# Designing a minibinder for a Bastillevirus helix-turn-helix protein

The target is a helix-turn-helix binding domain protein from Bastillevirus, or possibly one domain of it.

Target sequence: MIYKNKEVVLRLRKVRLDRNIDIPELCQKLNVSYSTVSNWERGLRFPRKDKLMQLEDMFNMNYRDLFAELSDEEVRGLKDKK

Starting 92-residue minibinder: GETLEELLDDDDATPEQLRKGIRKSADALEKGKGDPEDLFLDILHGLQDLSEKLGMAEAWARIPRAMAPQNPSDKSAIAELVQAARDFLAAQ

The site centres on a target loop, Gly43 to Arg48, and neighbouring helices. The target offers hydrophobic Phe46, Leu52 and Tyr63 amid positively charged Arg45, Arg48, Lys49 and Arg64.

All structures and outcomes here are computed rather than measured, and may not reflect real binding. Each round alters the parent, the best design so far. Residues below are the binder's unless marked as the target's.

## Round 1: Leu8→Phe, Glu37→Asp, Pro72→Asp

Is this variant worth pursuing for binding?

Prediction: No, it binds far worse. The shorter Asp37 keeps the salt bridge to target Arg64 but loses the hydrogen bond to target Tyr63. Positions 8 and 72 release target Arg48 and Arg64, respectively, and the binder shifts.

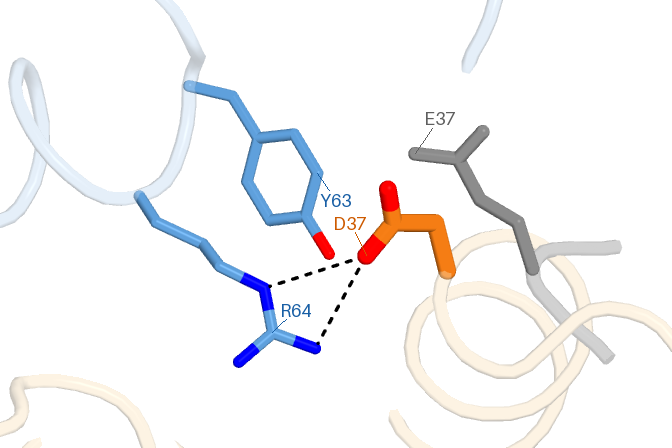
Glu37→Asp near target Tyr63 and Arg64, with the old side chain gray, the new orange and target residues blue. Here and below, any dashes link polar atoms that lie close in one sampled model; the text goes by what most predictions agree on, which may be fewer bonds.

## Round 2: Glu58→Tyr, Arg65→Val, Ala68→Tyr

Do these swaps tend to improve or spoil binding?

Prediction: They spoil it badly. Val65 loses arginine's contacts with target Val8 and Gly43, and both tyrosines merely graze the target. The binder moves, perhaps partly because tyrosine cannot fit where Ala68 meets target Phe46.

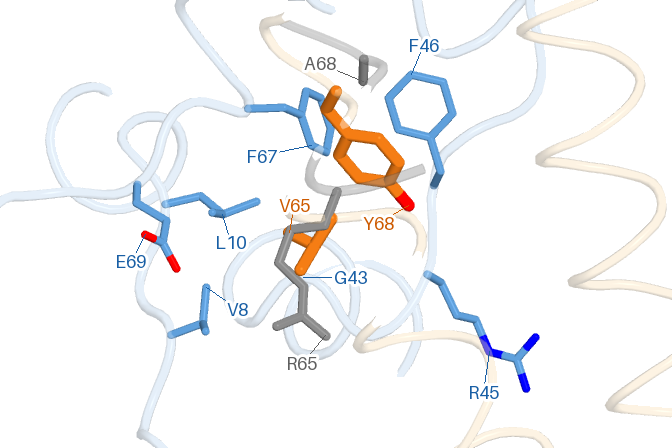
Arg65→Val and Ala68→Tyr near target Val8, Gly43 and Phe46.

## Round 3: Asp42→Glu, Glu58→Ile, Pro72→Val

Does this combination strengthen or weaken the complex?

Prediction: It weakens it greatly. In the parent, Asp42 pairs with target Lys49 and Pro72 rests against target Arg64. The variant cannot be placed reliably, so contacts cannot explain the loss.

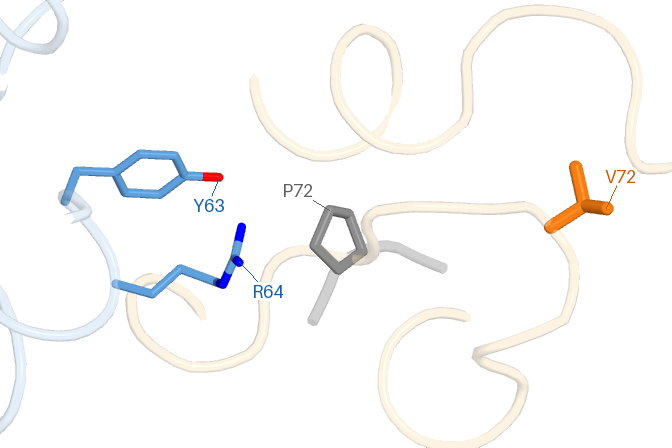
Pro72→Val overlaid on the parent's pose, near target Tyr63 and Arg64.

## Round 4: Glu37→Trp, Gln70→Glu, Pro72→Phe

Do these swaps make a weaker binder?

Prediction: Yes, much weaker. Tryptophan cannot reproduce Glu37's salt bridge to target Arg64, and two new aromatic side chains might crowd that area, though no dependable arrangement emerges to check.

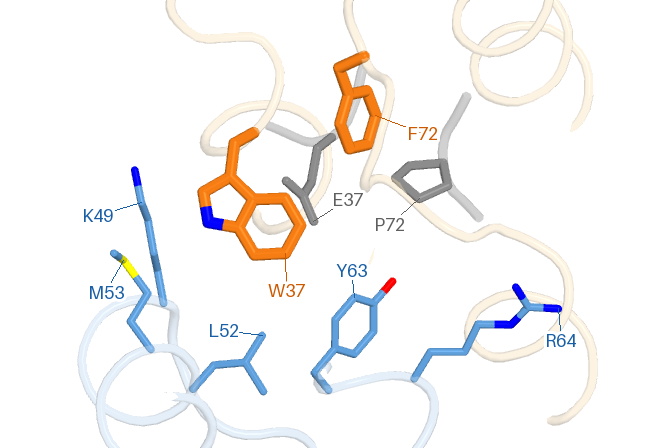
Glu37→Trp and Pro72→Phe near target Tyr63 and Arg64.

## Round 5: Gln48→Asp, Asp49→Ile, Ala68→Asn

Does this variant hold the target more firmly than the parent does?

Prediction: No, far less firmly. Asp48 gains a salt bridge to target Arg45, but Ile49 forfeits one to target Arg48, and Asn68 leaves target Phe46. The binder repositions, and Asp38 and Asp42 lose their bridges to target Lys49.

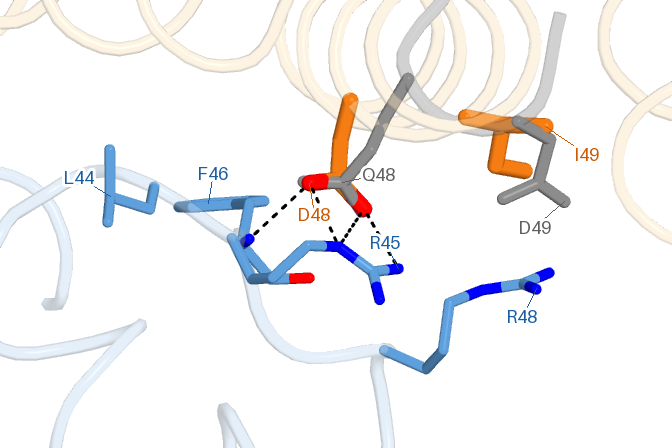
Gln48→Asp and Asp49→Ile near target Arg45, Phe46 and Arg48.

## Round 6: Glu37→Lys, His45→Asn, Ser73→Arg

Are these swaps worth pursuing for binding?

Prediction: Yes, the variant binds better. In helix 3, Lys37 lies against target Tyr63, giving up glutamate's polar bonds. The smaller Asn45 leaves target Phe46 but keeps the hydrogen bond to target Pro47's backbone. Arg73 makes no lasting contact.

Elsewhere, Glu5 pairs with target Lys49 and Leu8 settles against target Arg48. No single swap can be credited, and all three carry forward.

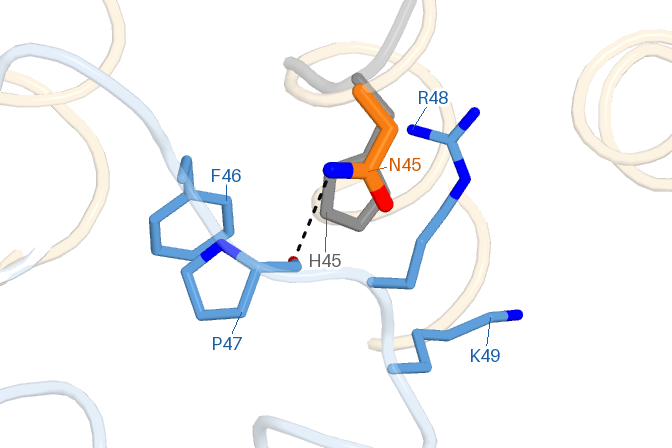
His45→Asn near target Phe46, Pro47 and Arg48.

## Round 7: Ser51→Gly, Pro64→Met, Gln70→Leu

Is this combination likely to improve or spoil binding?

Prediction: It improves it. In helix 4, the longer, flexible Met64 reaches target Gly43 as well as Phe46, and Trp60 now covers target Leu44, Arg45 and Phe46. Positions 51 and 70 still make little or no contact. Fuller packing against the loop may explain the gain, though no swap is tested alone. This variant becomes the parent.

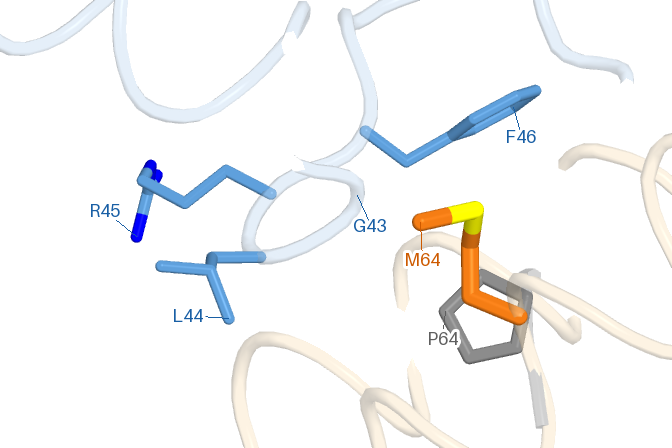
Pro64→Met near target Gly43 and Phe46.

## Round 8: Leu41→Phe, Ala68→Pro, Asn71→Ala

Do these swaps strengthen or weaken the complex?

Prediction: They weaken it sharply. Phe41 keeps leucine's hydrophobic partners but loses target Lys49, while Ala71 only brushes target Arg64. Pro68 loses target Phe46 and, lacking a backbone hydrogen-bond donor, may distort helix 4.

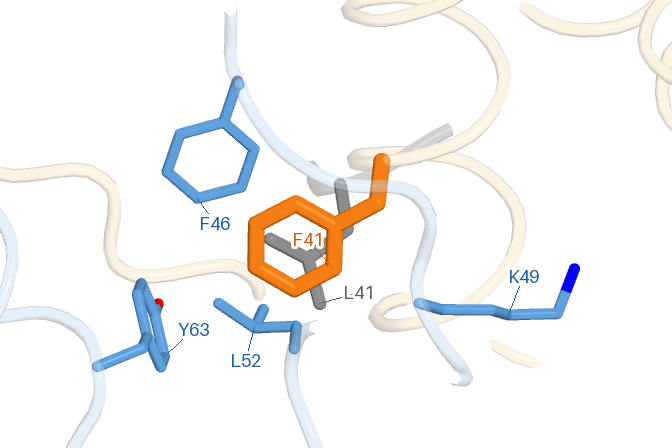
Leu41→Phe near target Phe46, Lys49, Leu52 and Tyr63.

## Round 9: Lys37→Ala, Leu41→Phe, Met64→Phe

Is this variant a weaker binder?

Prediction: Yes, far weaker. Phe64 reaches further, to target Leu10, Arg45 and Phe67, but Ala37 loses target Tyr63 and Phe41 again loses target Lys49. Both Phe41 variants fare badly, suggesting without proving that leucine fits better.

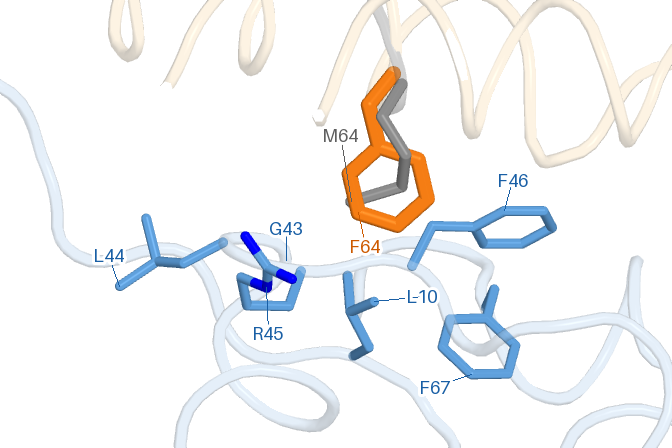
Met64→Phe near target Leu10, Phe46 and Phe67.

## Round 10: Asp38→Trp, Trp60→Phe, Met64→Tyr

Do these swaps leave the target more firmly bound?

Prediction: No, less firmly. Tyr64 hydrogen-bonds to the target loop's backbone, but Phe60 loses tryptophan's hold on that loop. Trp38 trades a salt bridge with target Lys49 for packing against target Lys49 and Met53, possibly a poor exchange beside a positive charge.

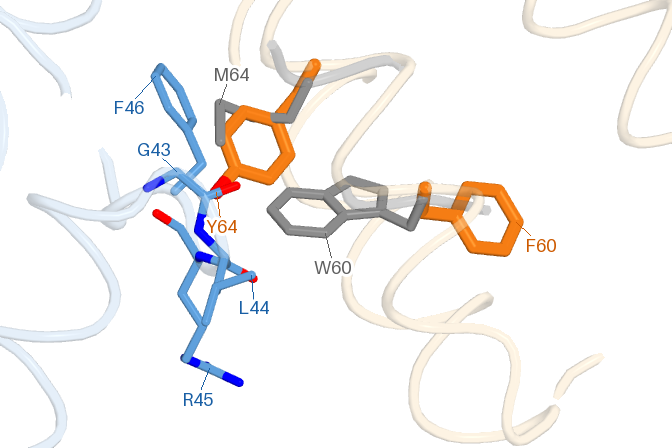
Met64→Tyr and Trp60→Phe near target Gly43 through Phe46.

## Round 11: Glu52→Arg, Ala68→Ser, Leu70→Ala

Does this variant merit pursuing for binding?

Prediction: No, it binds much worse. Arg52 puts a positive charge where glutamate pairs with target Arg45, and Ser68 adds polarity beside target Phe46. Repulsion is plausible, but the binder's placement is too uncertain to confirm it.

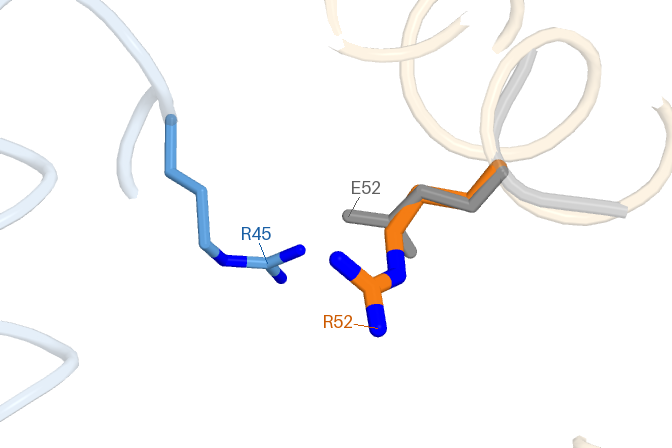
Glu52→Arg overlaid on the parent's pose, near target Arg45.

## Round 12: Lys37→Ser, Asn45→Val, Asn71→Trp

Would these swaps improve or spoil binding?

Prediction: They spoil it severely. Valine's side chain cannot hydrogen-bond to target Pro47, and serine may be too short to reach target Tyr63. Without a trustworthy model of the complex, both explanations remain tentative.

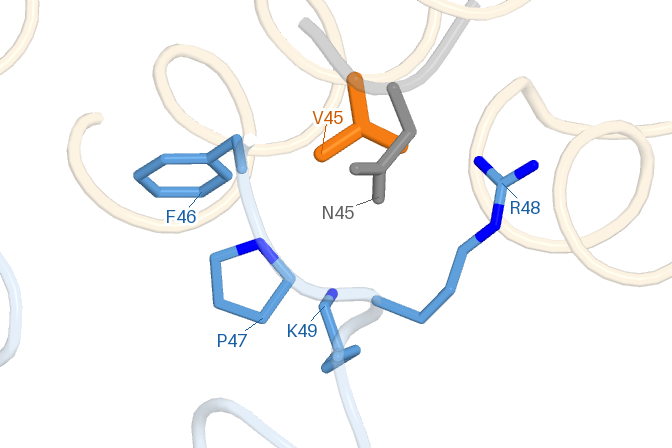
Asn45→Val near target Pro47 and Arg48.

## Round 13: Asp10→Ser, Asp38→Glu, Arg65→Tyr

Is the complex stronger or weaker with these swaps?

Prediction: Much weaker. Glu38 keeps the salt bridge to target Lys49 but loses the backbone hydrogen bond. Tyr65 touches target Tyr3, Val8 and Glu69 without arginine's bond to target Gly43's backbone. Position 10 stays uninvolved, so the lost hydrogen bonds may matter.

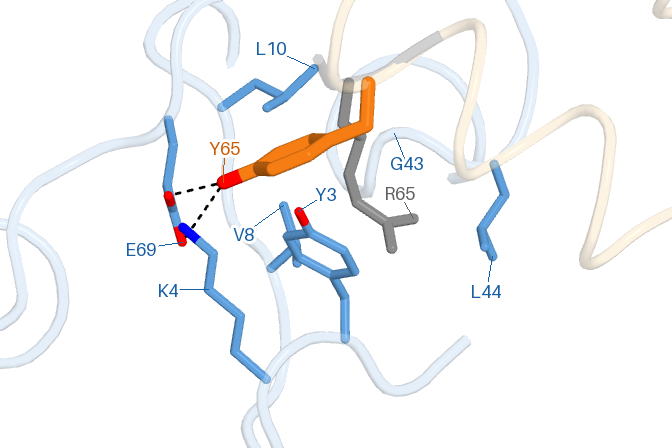
Arg65→Tyr near target Tyr3, Val8, Gly43 and Glu69.

## Round 14: Asn45→Lys, Gln48→Asp, Arg65→Tyr

Does this combination make a weaker binder?

Prediction: Yes, by a wide margin. Tyr65 now bonds to the backbone of target Arg45 and Phe46 instead of Gly43, and Asp48 pairs with target Arg45. However, Lys45 loses the bond to target Pro47 and brings a like charge near target Arg45, which may outweigh those gains.

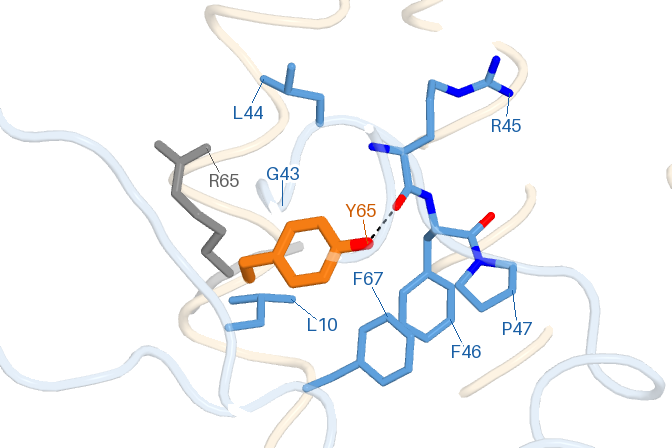
Arg65→Tyr near target Gly43, Arg45 and Phe46.

## Round 15: Asp38→Gly, Asp42→Ala, Arg65→Ser

Is the target held more firmly than by the parent?

Prediction: No, much less firmly. Removing both carboxylates erases their salt bridges to target Lys49, which also loses Leu41. The short Ser65 bonds to target Glu69 but abandons target Val8 and Gly43.

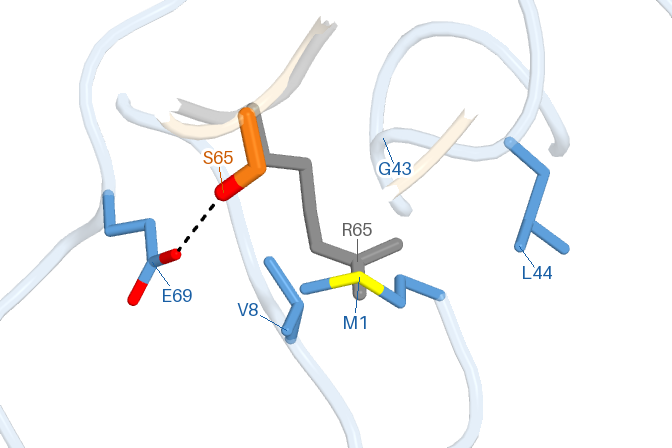
Arg65→Ser near target Val8, Gly43 and Glu69.

## Round 16: Gln48→Asp, Glu52→Gln, Trp60→Asp

Is this combination worth pursuing?

Prediction: Not for binding, which is about unchanged, so the parent stays. Asp48 takes over Glu52's salt bridge to target Arg45, perhaps compensating for neutral Gln52. Asp60 loses tryptophan's loop contacts, suggesting that they are dispensable in this setting.

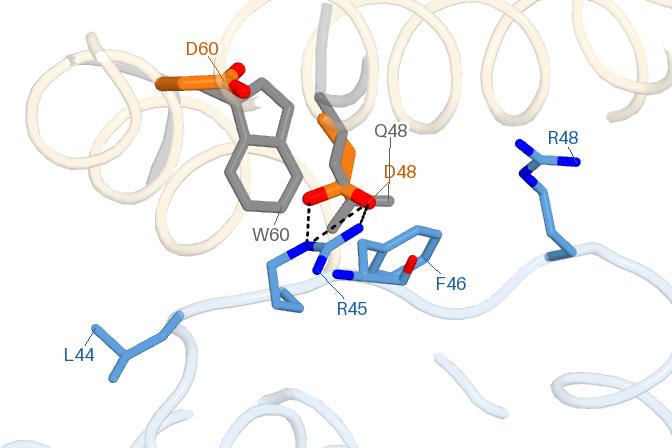
Gln48→Asp and Trp60→Asp near target Leu44, Arg45 and Phe46.

## The resulting design

The best design comes from round 7 and is predicted to bind far better than the start. It carries Glu37→Lys, His45→Asn, Ser51→Gly, Pro64→Met, Gln70→Leu and Ser73→Arg.

Final sequence: GETLEELLDDDDATPEQLRKGIRKSADALEKGKGDPKDLFLDILNGLQDLGEKLGMAEAWARIMRAMAPLNPRDKSAIAELVQAARDFLAAQ

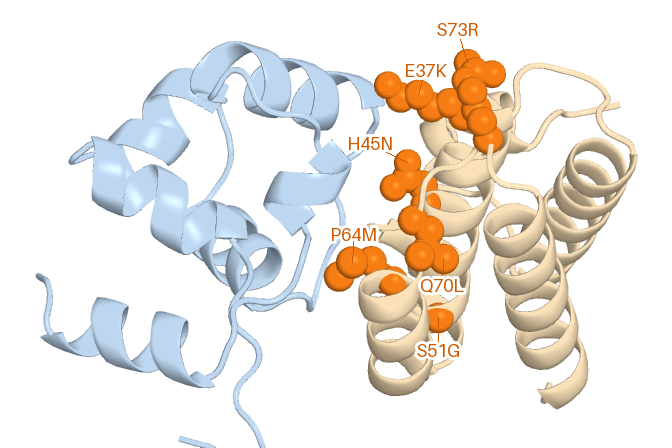
The final complex, with the target pale blue, the binder pale orange and side chains that differ from the start as orange spheres.

## What this target wants

Because swaps come in groups, preferences at single positions are inferences. The predictions favor acids along helix 3: Asp38 and Asp42 for target Lys49, Asp49 for target Arg48, and Glu52, or perhaps Asp48, for target Arg45. Around target Phe46, they favor nonpolar, nonaromatic Leu41, Leu44 and Met64, with a small Ala68. They also favor Lys37 against target Tyr63, and hydrogen bonds from Asn45 and Arg65 to the target loop's backbone.

Predicted binding suffers in variants that strip the acids facing target Lys49 or Arg48, put positive charge near target Arg45, replace Arg65, or enlarge positions 41 or 68. Extra aromatic contacts do not rescue those variants.